Sequence variants of a minibinder against a Leptospira ATP-binding protein

The starting design is a 63-residue minibinder whose three helices lie against a mostly helical surface of its target, an ATP-binding protein from Leptospira. All structures and binding outcomes described here are computed, and none is measured.

Target sequence: MDPKSQKTHTFPNDLSELAKVREEVRSFLGNDCGDILRGRLVFAIDEAVTNVIEHGFPDQRSSRVELKMRKNRDFWRFTITDEGIPFDPTLKKSDTWKELFETGADGGFGLRSLKKIMTVRYKRLERPARNRLTLIHSRKENDLR

Starting binder sequence: MTEAEEFFQYLRERPPVLVAFVARRLKARGDTDPAEVELQAKTLYGTLMDIAKDFRAAEERAQ

This is the structural model for those sequences.
């Protein structure tokens, strides 16, 4: 039976918050994963939150972002909720080397890497209107390396 | 040279490009910690190499 753990971090929609977000993710992961996987999960969440802040608030209004983190024996799950405008990062396709190469410096490397590291699901919710981005990494025995 | 081999060659020749990419993104956020830049660049490089392996595997299945 895997222990269950869950933590929520809520923060302003400001890129200056990302260093703290990375610290919160690292703390949540702890020694439950190896250095390589820890780096990848932190990178993926950093990229996902950056996209939320950069794309969700074109009117530059102050708002808050919620990061919920959950783990058990089967997965690491991160759920990002924001009240920004609709933005589905899963719509960009980089399914071939040429597509990835053509978009790389414009953020394509980050997004494609996010999709490699995590299963990504997006939903636009109502009442209140908000975005929910769910990022899942299924745990494997060699993840401790 | 196959598409996957071209991607592998690109990555081996471009580590400074990935470091510069990460450094620009972090600097735009006001975050200039060199240790974080190095960690993210290493992470991106490793992840892109795994993606290149996926392209190679897909090419092999198509043959």
């Amino acid at each position: 039976m895997d222990p269950k753990s869950q933590k929520t971090h809520t923060f302003p929609n400001d890129l200056s918050e990302l260093a703290k977000v990375r610290e919160e993710v690292r703390s949540f992961l702890g020694n439950d994963c190896g250095d390589i996987l820890r780096g990848r999960l932190v990178f993926a969440i950093d990229e996902a939150v950056t996209n939320v802040i950069e794309h969700g608030f074109p009117d530059q209004r102050s708002s808050r972002v919620e990061l919920k983190m959950r783990k058990n024996r089967d997965f690491w799950r991160f759920t990002i909720t924001d009240e920004g405008i609709p933005f589905d990062p899963t719509l960009k396709k980089s399914d071939t080397w040429k597509e990835l190469f053509e978009t790389g410096a414009d953020g394509g490397f980050g997004l494609r890497s996010l999709k490699k590291i995590m299963t990504v699901r997006y939903k636009r919710l109502e009442r209140p209107a908000r975005n929910r981005l769910t990022l899942i990494h299924s745990r494997k025995e060699n993840d401790l390396r | 040279m196959t598409e996957a081999e071209e991607f592998f060659q690109y990555l081996r020749e471009r580590p400074p490009v990935l470091v510069a990419f990460v450094a620009r993104r972090l600097k735009a956020r006001g975050d200039t910690d060199p240790a974080e830049v190095e960690l993210q660049a290493k992470t991106l490089y490793g992840t892109l190499m795994d993606i290149a392996k996926d392209f190679r595997a897909a090419e092999e299945r198509a043959q």

Binder helix 1 rests on target W97, L100 and F101. Helix 2 runs from target F109 past E47 toward L15 and L18, and the following loop approaches target R22. Helix 3 covers target F43 and F109 and sets acidic side chains against target R22, R26, R40 and K116. Each candidate is made from the best design so far and compared with it.

Candidate 1 carries L39Y and T47D, which together greatly reduce predicted binding. In helix 3, binder L39 only grazes target R26, whereas binder T47 hydrogen-bonds to target R40 and lies against S113, K116 and I117. The mutant cannot be placed reliably. Partly burying a carboxylate at position 47 may be costly, but the effect of the tyrosine cannot be separated out.

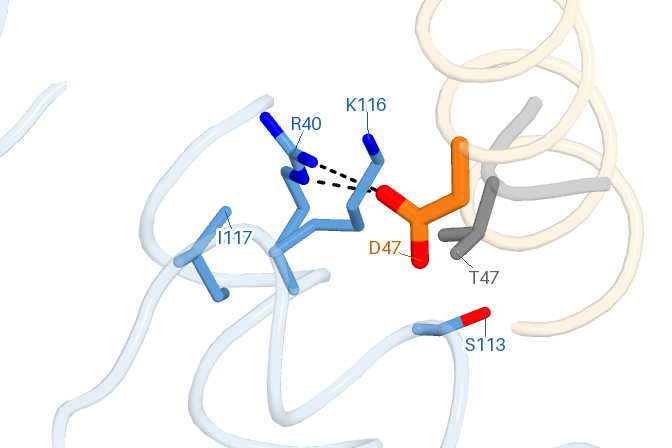
Binder T47D beside target R40, S113, K116 and I117, with the old side chain in gray, the new one in orange and target residues in blue. The close-ups each come from a single predicted structure, whose polar contacts are dashed; some don't hold up in repeat predictions, and the text doesn't count them.

When R25M is introduced into the starting design in candidate 2, predicted binding is greatly weakened. Binder R25, in helix 2, forms a salt bridge with target E47. Methionine is also long and flexible but has no charge, and no dependable binding mode emerges, suggesting that the ion pair helps to position the binder.

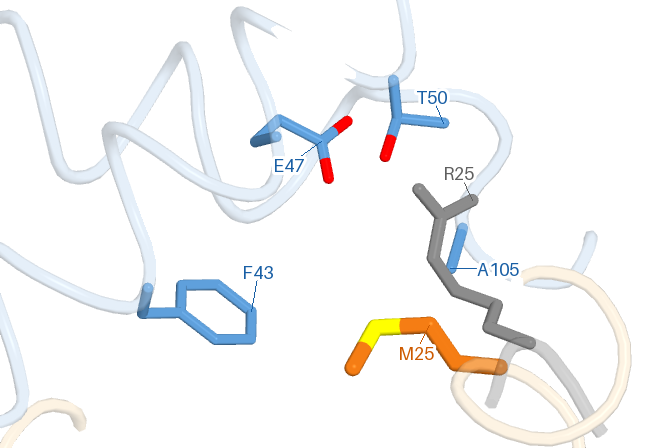
Binder R25M with target F43, E47, T50 and A105.

Candidate 3, with R29A and F55I, is predicted to be a much stronger hit than the starting design. In helix 2, binder R29 touches target L15 and L18, hydrogen-bonds to T50 and pairs with D46, but it also lies near the positive charge of target R22. Alanine keeps only the leucine contacts. In helix 3, binder F55 touches target D95, T96 and W97, of which isoleucine retains W97. Elsewhere, binder V17 gains contact with target F109, and binder I51 with target W97. Relief of repulsion or crowding at position 29 is a plausible cause, although neither mutation is tested alone. Both are carried forward.

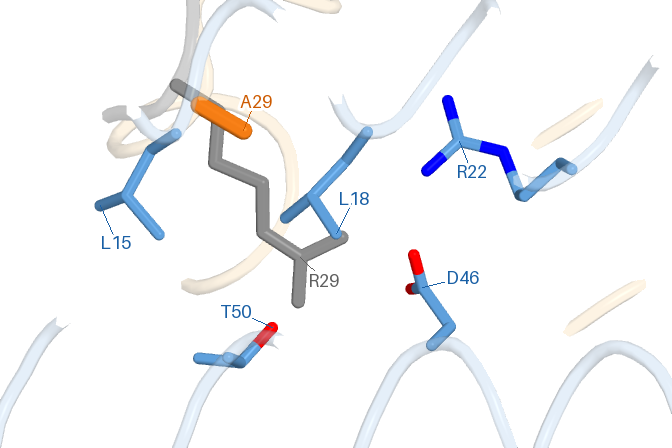
Binder R29A with target L15, L18, R22, D46 and T50.

For A29Y in candidate 4, the computed binding verdict is much worse. Tyrosine keeps the contacts of alanine with target L15 and L18 and adds packing and a hydrogen bond at target T50, but binder V17 loses target F109. A bulky residue here may shift helix 2, at a cost that the hydrogen bond does not repay.

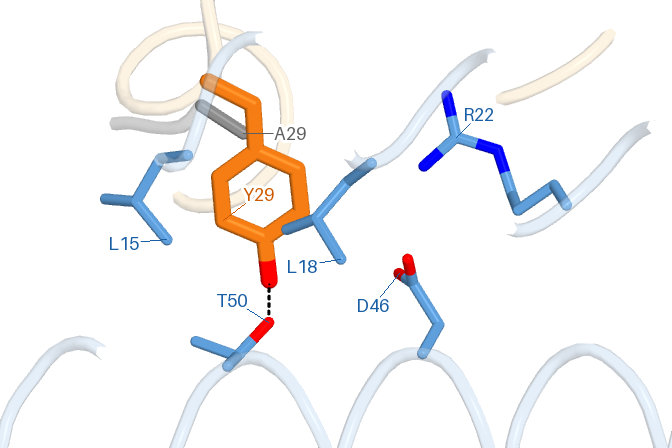
Binder A29Y with target L15, L18, R22, D46 and T50.

In candidate 5, L44M and I55L sharply reduce predicted binding. Both lie in helix 3. Binder M44 touches target F43 and F109 just as leucine does, while binder L55 only brushes target W97, against which isoleucine rests. These modest differences do not readily explain so large a loss, although side-chain shape may matter at either site.

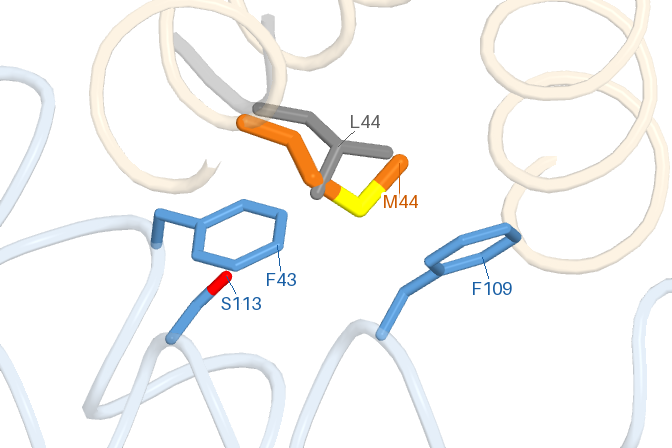
Binder L44M with target F43, F109 and S113.

When R25Q and D54M are introduced in candidate 6, modelled binding is severely weakened. Binder R25 pairs with target E47, and binder D54, in helix 3, with target K116. Neutral side chains cannot form these salt bridges, and the mutant's placement is uncertain. The result agrees with that of R25M but does not establish a separate cost for D54M.

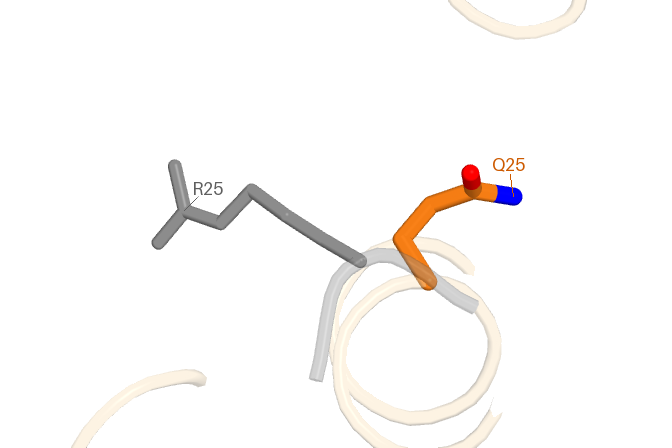
Binder R25Q, with the old binder laid onto the new pose and no target residue near enough to draw.

Candidate 7, with F7I and T47Q, is a much weaker predicted hit than the best design so far. In helix 1, binder F7 lies against target W97 and F101, whereas isoleucine reaches only W97. Binder Q47 exchanges the packing of threonine against target S113, K116 and I117 for a hydrogen bond to S113. Binder V17 and L18 also lose target F109, and binder Q40 loses its hydrogen bond to target D46. The interface appears to loosen broadly, and either mutation could be responsible.

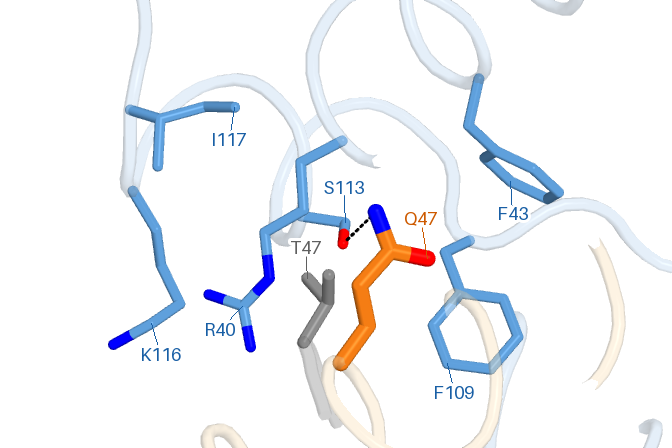
Binder T47Q with target R40, F43, F109, S113, K116 and I117.

The predicted verdict on E3D and F7R, in candidate 8, is much poorer binding. In helix 1, binder E3 leans on target W97, while the shorter aspartate makes no lasting contact. Binder R7 keeps target W97 but loses F101, as I7 does. This fits a preference for an aromatic ring at position 7, though neither substitution there is isolated.

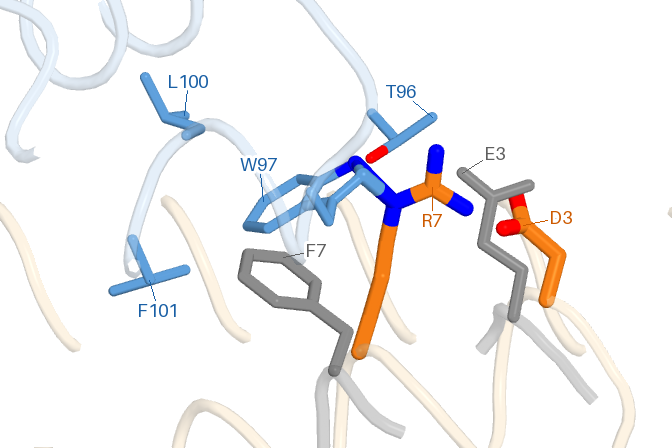
Binder F7R and E3D with target T96, W97, L100 and F101.

In candidate 9, D50Q strongly reduces predicted binding. Binder D50, in helix 3, forms a salt bridge with target R40, whereas glutamine rests against target K116. The backbone hydrogen bond from binder G46 to target R40 also disappears, and a new contact between binder L18 and target F101 does not compensate. The aspartate probably holds the arginine in place against the helix.

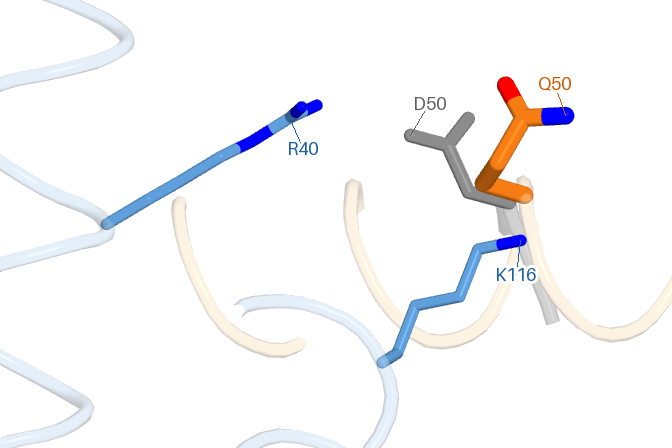
Binder D50Q with target R40 and K116.

When F21Y and Q40A are introduced in candidate 10, binding is predicted to weaken greatly. In helix 2, binder F21 touches target A105 and F109, and tyrosine retains only F109. In helix 3, binder A40 still meets target F43 but lacks the amide that hydrogen-bonds to target D46. Binder E36 also stops packing against target R22. Either the added hydroxyl or the missing amide could underlie the loss.

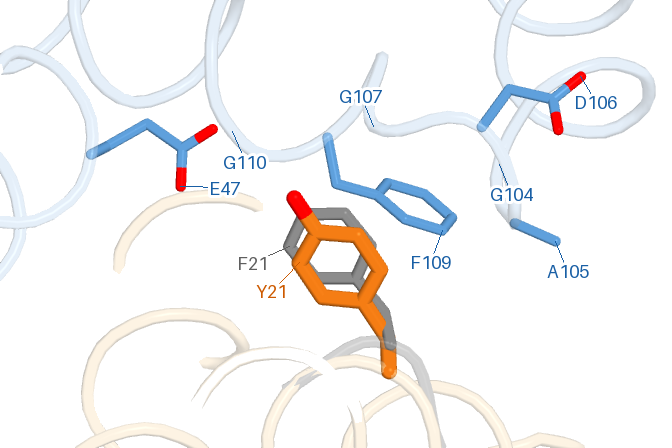
Binder F21Y with nearby target residues, including E47, A105, G107 and F109.

Candidate 11, with R25L, is a far weaker computed hit than the best design so far. Leucine cannot reproduce the salt bridge from binder R25 to target E47, and no reliable complex is obtained. Since methionine alone also fares badly, this site appears to need the charged tip of arginine, for which hydrophobic bulk is no substitute.

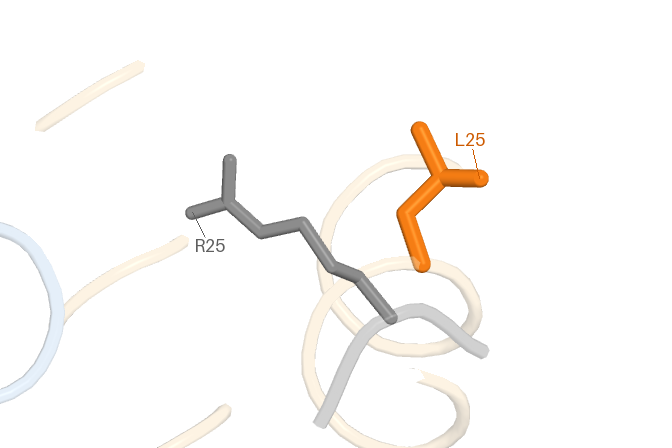
Binder R25L, with the old binder laid onto the new pose and no target residue within drawing range.

For L11F and D31Y in candidate 12, the modelled binding verdict is much worse. Binder L11, in helix 1, touches target F101, and binder D31, in the loop after helix 2, pairs with target R22. The mutations add bulk at both sites and remove a complementary charge. With the mutant's position unresolved, their contributions remain unclear.

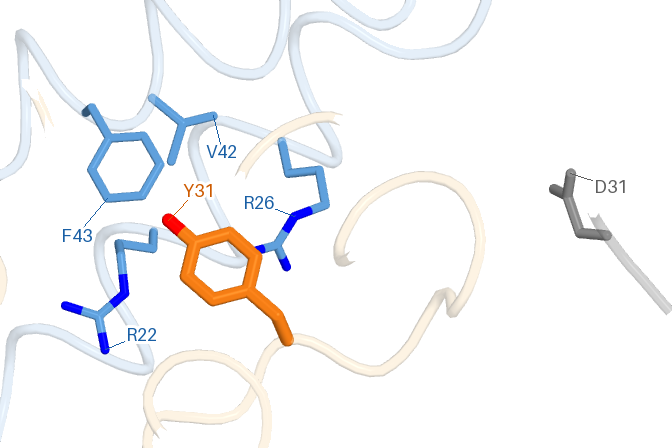
Binder D31Y with target R22, R26, V42 and F43, the old binder being laid onto the new pose.

In candidate 13, D31N greatly reduces expected binding. The salt bridge to target R22 gives way to a marginal contact, and binder V17 loses target F109. Asparagine is nearly the same size as aspartate, so the negative charge is probably what matters, which is also consistent with the candidate containing D31Y.

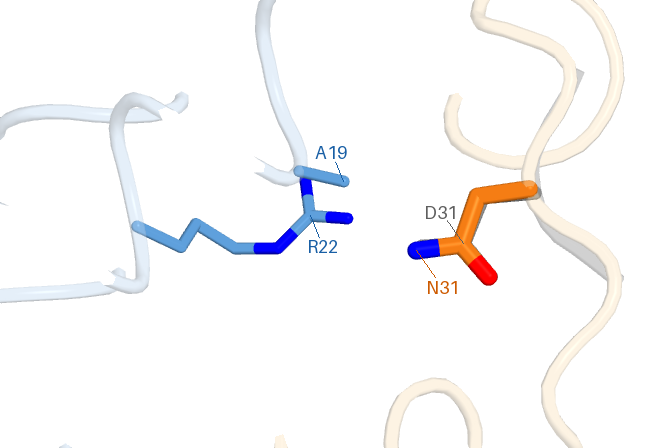
Binder D31N with target A19 and R22.

When T47H and D50Q are introduced in candidate 14, predicted binding falls steeply. Binder T47 fits against target S113, K116 and I117, and binder D50 pairs with target R40, but the mutant has no trustworthy placement. D50Q is already damaging alone, so little can be concluded about the histidine.

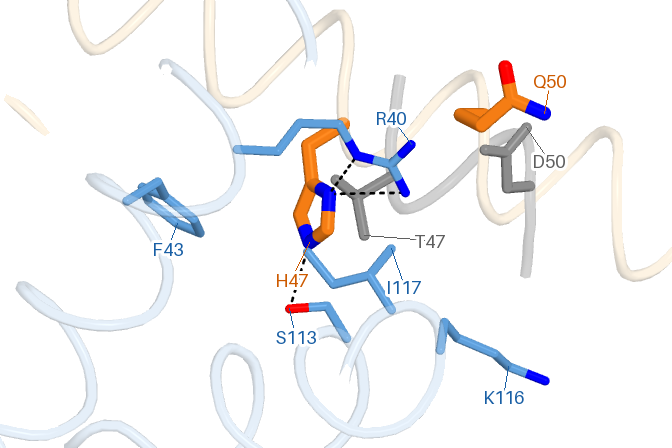
Binder T47H and D50Q with target R40, F43, S113, K116 and I117.

Candidate 15, with Y10L and A28F, is predicted to be a much weaker hit than the best design so far. Binder Y10, in helix 1, lies against target F101, and binder A28, in helix 2, scarcely reaches target L15. Lost aromatic packing or crowding by the new ring could be responsible, but the modelled complex is too uncertain to tell.

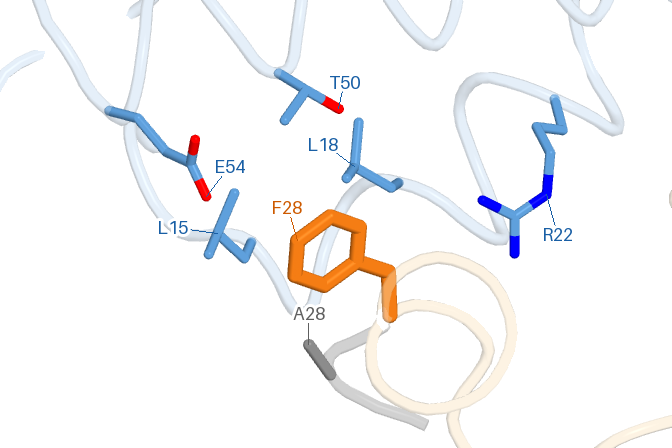
Binder A28F with target L15, L18, R22, T50 and E54, the old binder being laid onto the new pose.

The computed verdict on E36K, in candidate 16, is far poorer binding. Binder E36, early in helix 3, forms salt bridges with target R22 and R26. Lysine reverses the charge facing these arginines, and repulsion is a likely reason that the mutant finds no well-defined position.

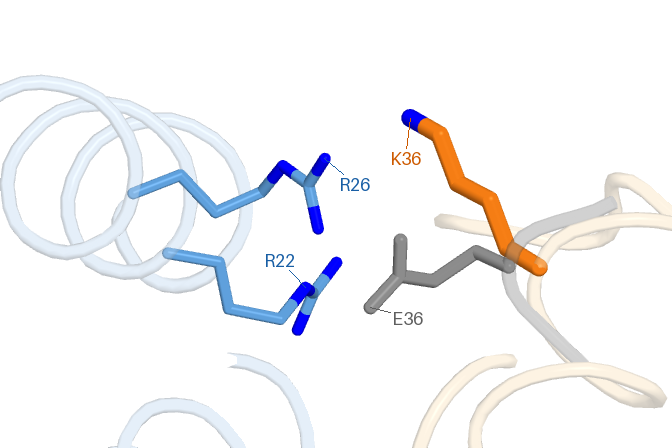
Binder E36K with target R22 and R26.

In candidate 17, V37L boosts predicted binding. Neither valine nor leucine at this helix 3 position makes sustained contact with the target. However, binder R14, V17 and L18 gain packing against target F101, while binder I55 loses target W97. The effect therefore seems indirect, perhaps arising from the higher helix propensity of leucine or from altered packing within the binder. V37L is carried forward.

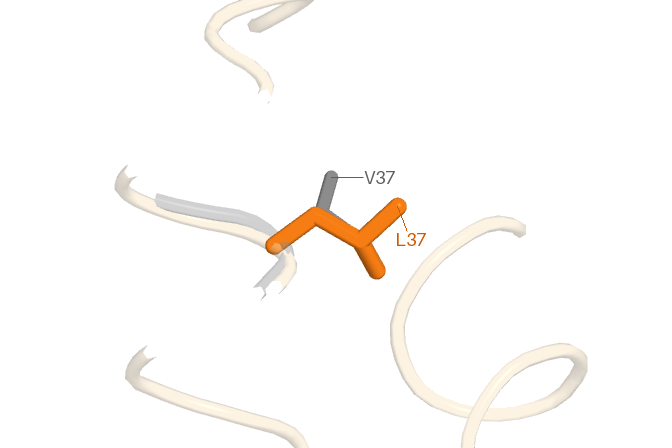
Binder V37L, with no target residue near enough to draw.

When R14N and L48V are introduced into this new best design in candidate 18, predicted binding is greatly weakened. Binder R14, in the loop after helix 1, lies against target F101 and hydrogen-bonds to its backbone, whereas asparagine makes no persistent contact. Binder L48, in helix 3, touches target W97 and F109, while the shorter valine merely skims S113. Binder Y10 loses target K98, and binder L11 and V17 lose target F101. New contacts from binder E3 and I55 to target W97, and from binder F21 to target A105, do not offset this. Poorer coverage of the target's aromatic residues is a likely cause, to which both mutations may contribute.

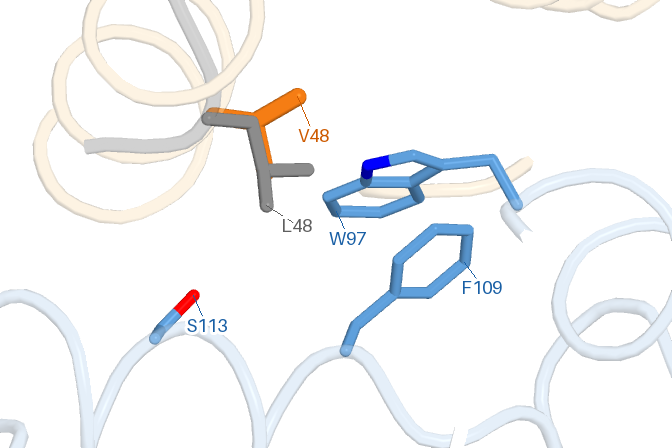
Binder L48V with target W97, F109 and S113.

The best design overall is candidate 17, which carries R29A, V37L and F55I. It is predicted to bind far better than the starting design, and its interface is modelled with confidence.

Final binder sequence: MTEAEEFFQYLRERPPVLVAFVARRLKAAGDTDPAELELQAKTLYGTLMDIAKDIRAAEERAQ

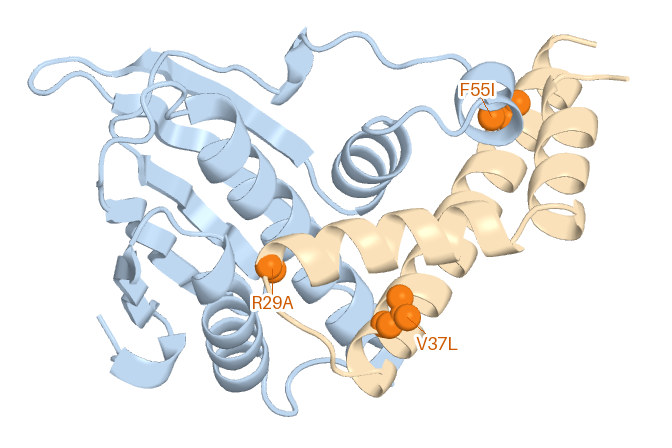
The whole final complex, with the target in pale blue, the binder in pale orange and the side chains changed by R29A, V37L and F55I as orange spheres.

The predictions favor a binder that complements the charges of this target. Single mutations support arginine at binder position 25, which meets target E47 and E54 in the final model, and acidic side chains at binder positions 31, facing target R22, 36, facing R22 and R26, and 50, facing R40. They also favor close coverage of target F43, W97, F101 and F109, supplied by the binder's aromatic F7, Y10 and F21, its aliphatic L11, V17, L18, L44, L48 and I51, and its R14. The compact binder T47 sits alongside, against target S113, K116 and I117. Evidence for these individual packing residues is weaker, because it comes from paired mutations or from contacts alone.

A small side chain is favored at binder position 29, opposite target L15 and L18, and leucine is favored over valine at position 37, away from direct contact. On these predictions, the changes to avoid are neutralizing or reversing the paired charges, adding bulk at position 29 even when it brings a hydrogen bond, and thinning the packing over the target's aromatic residues.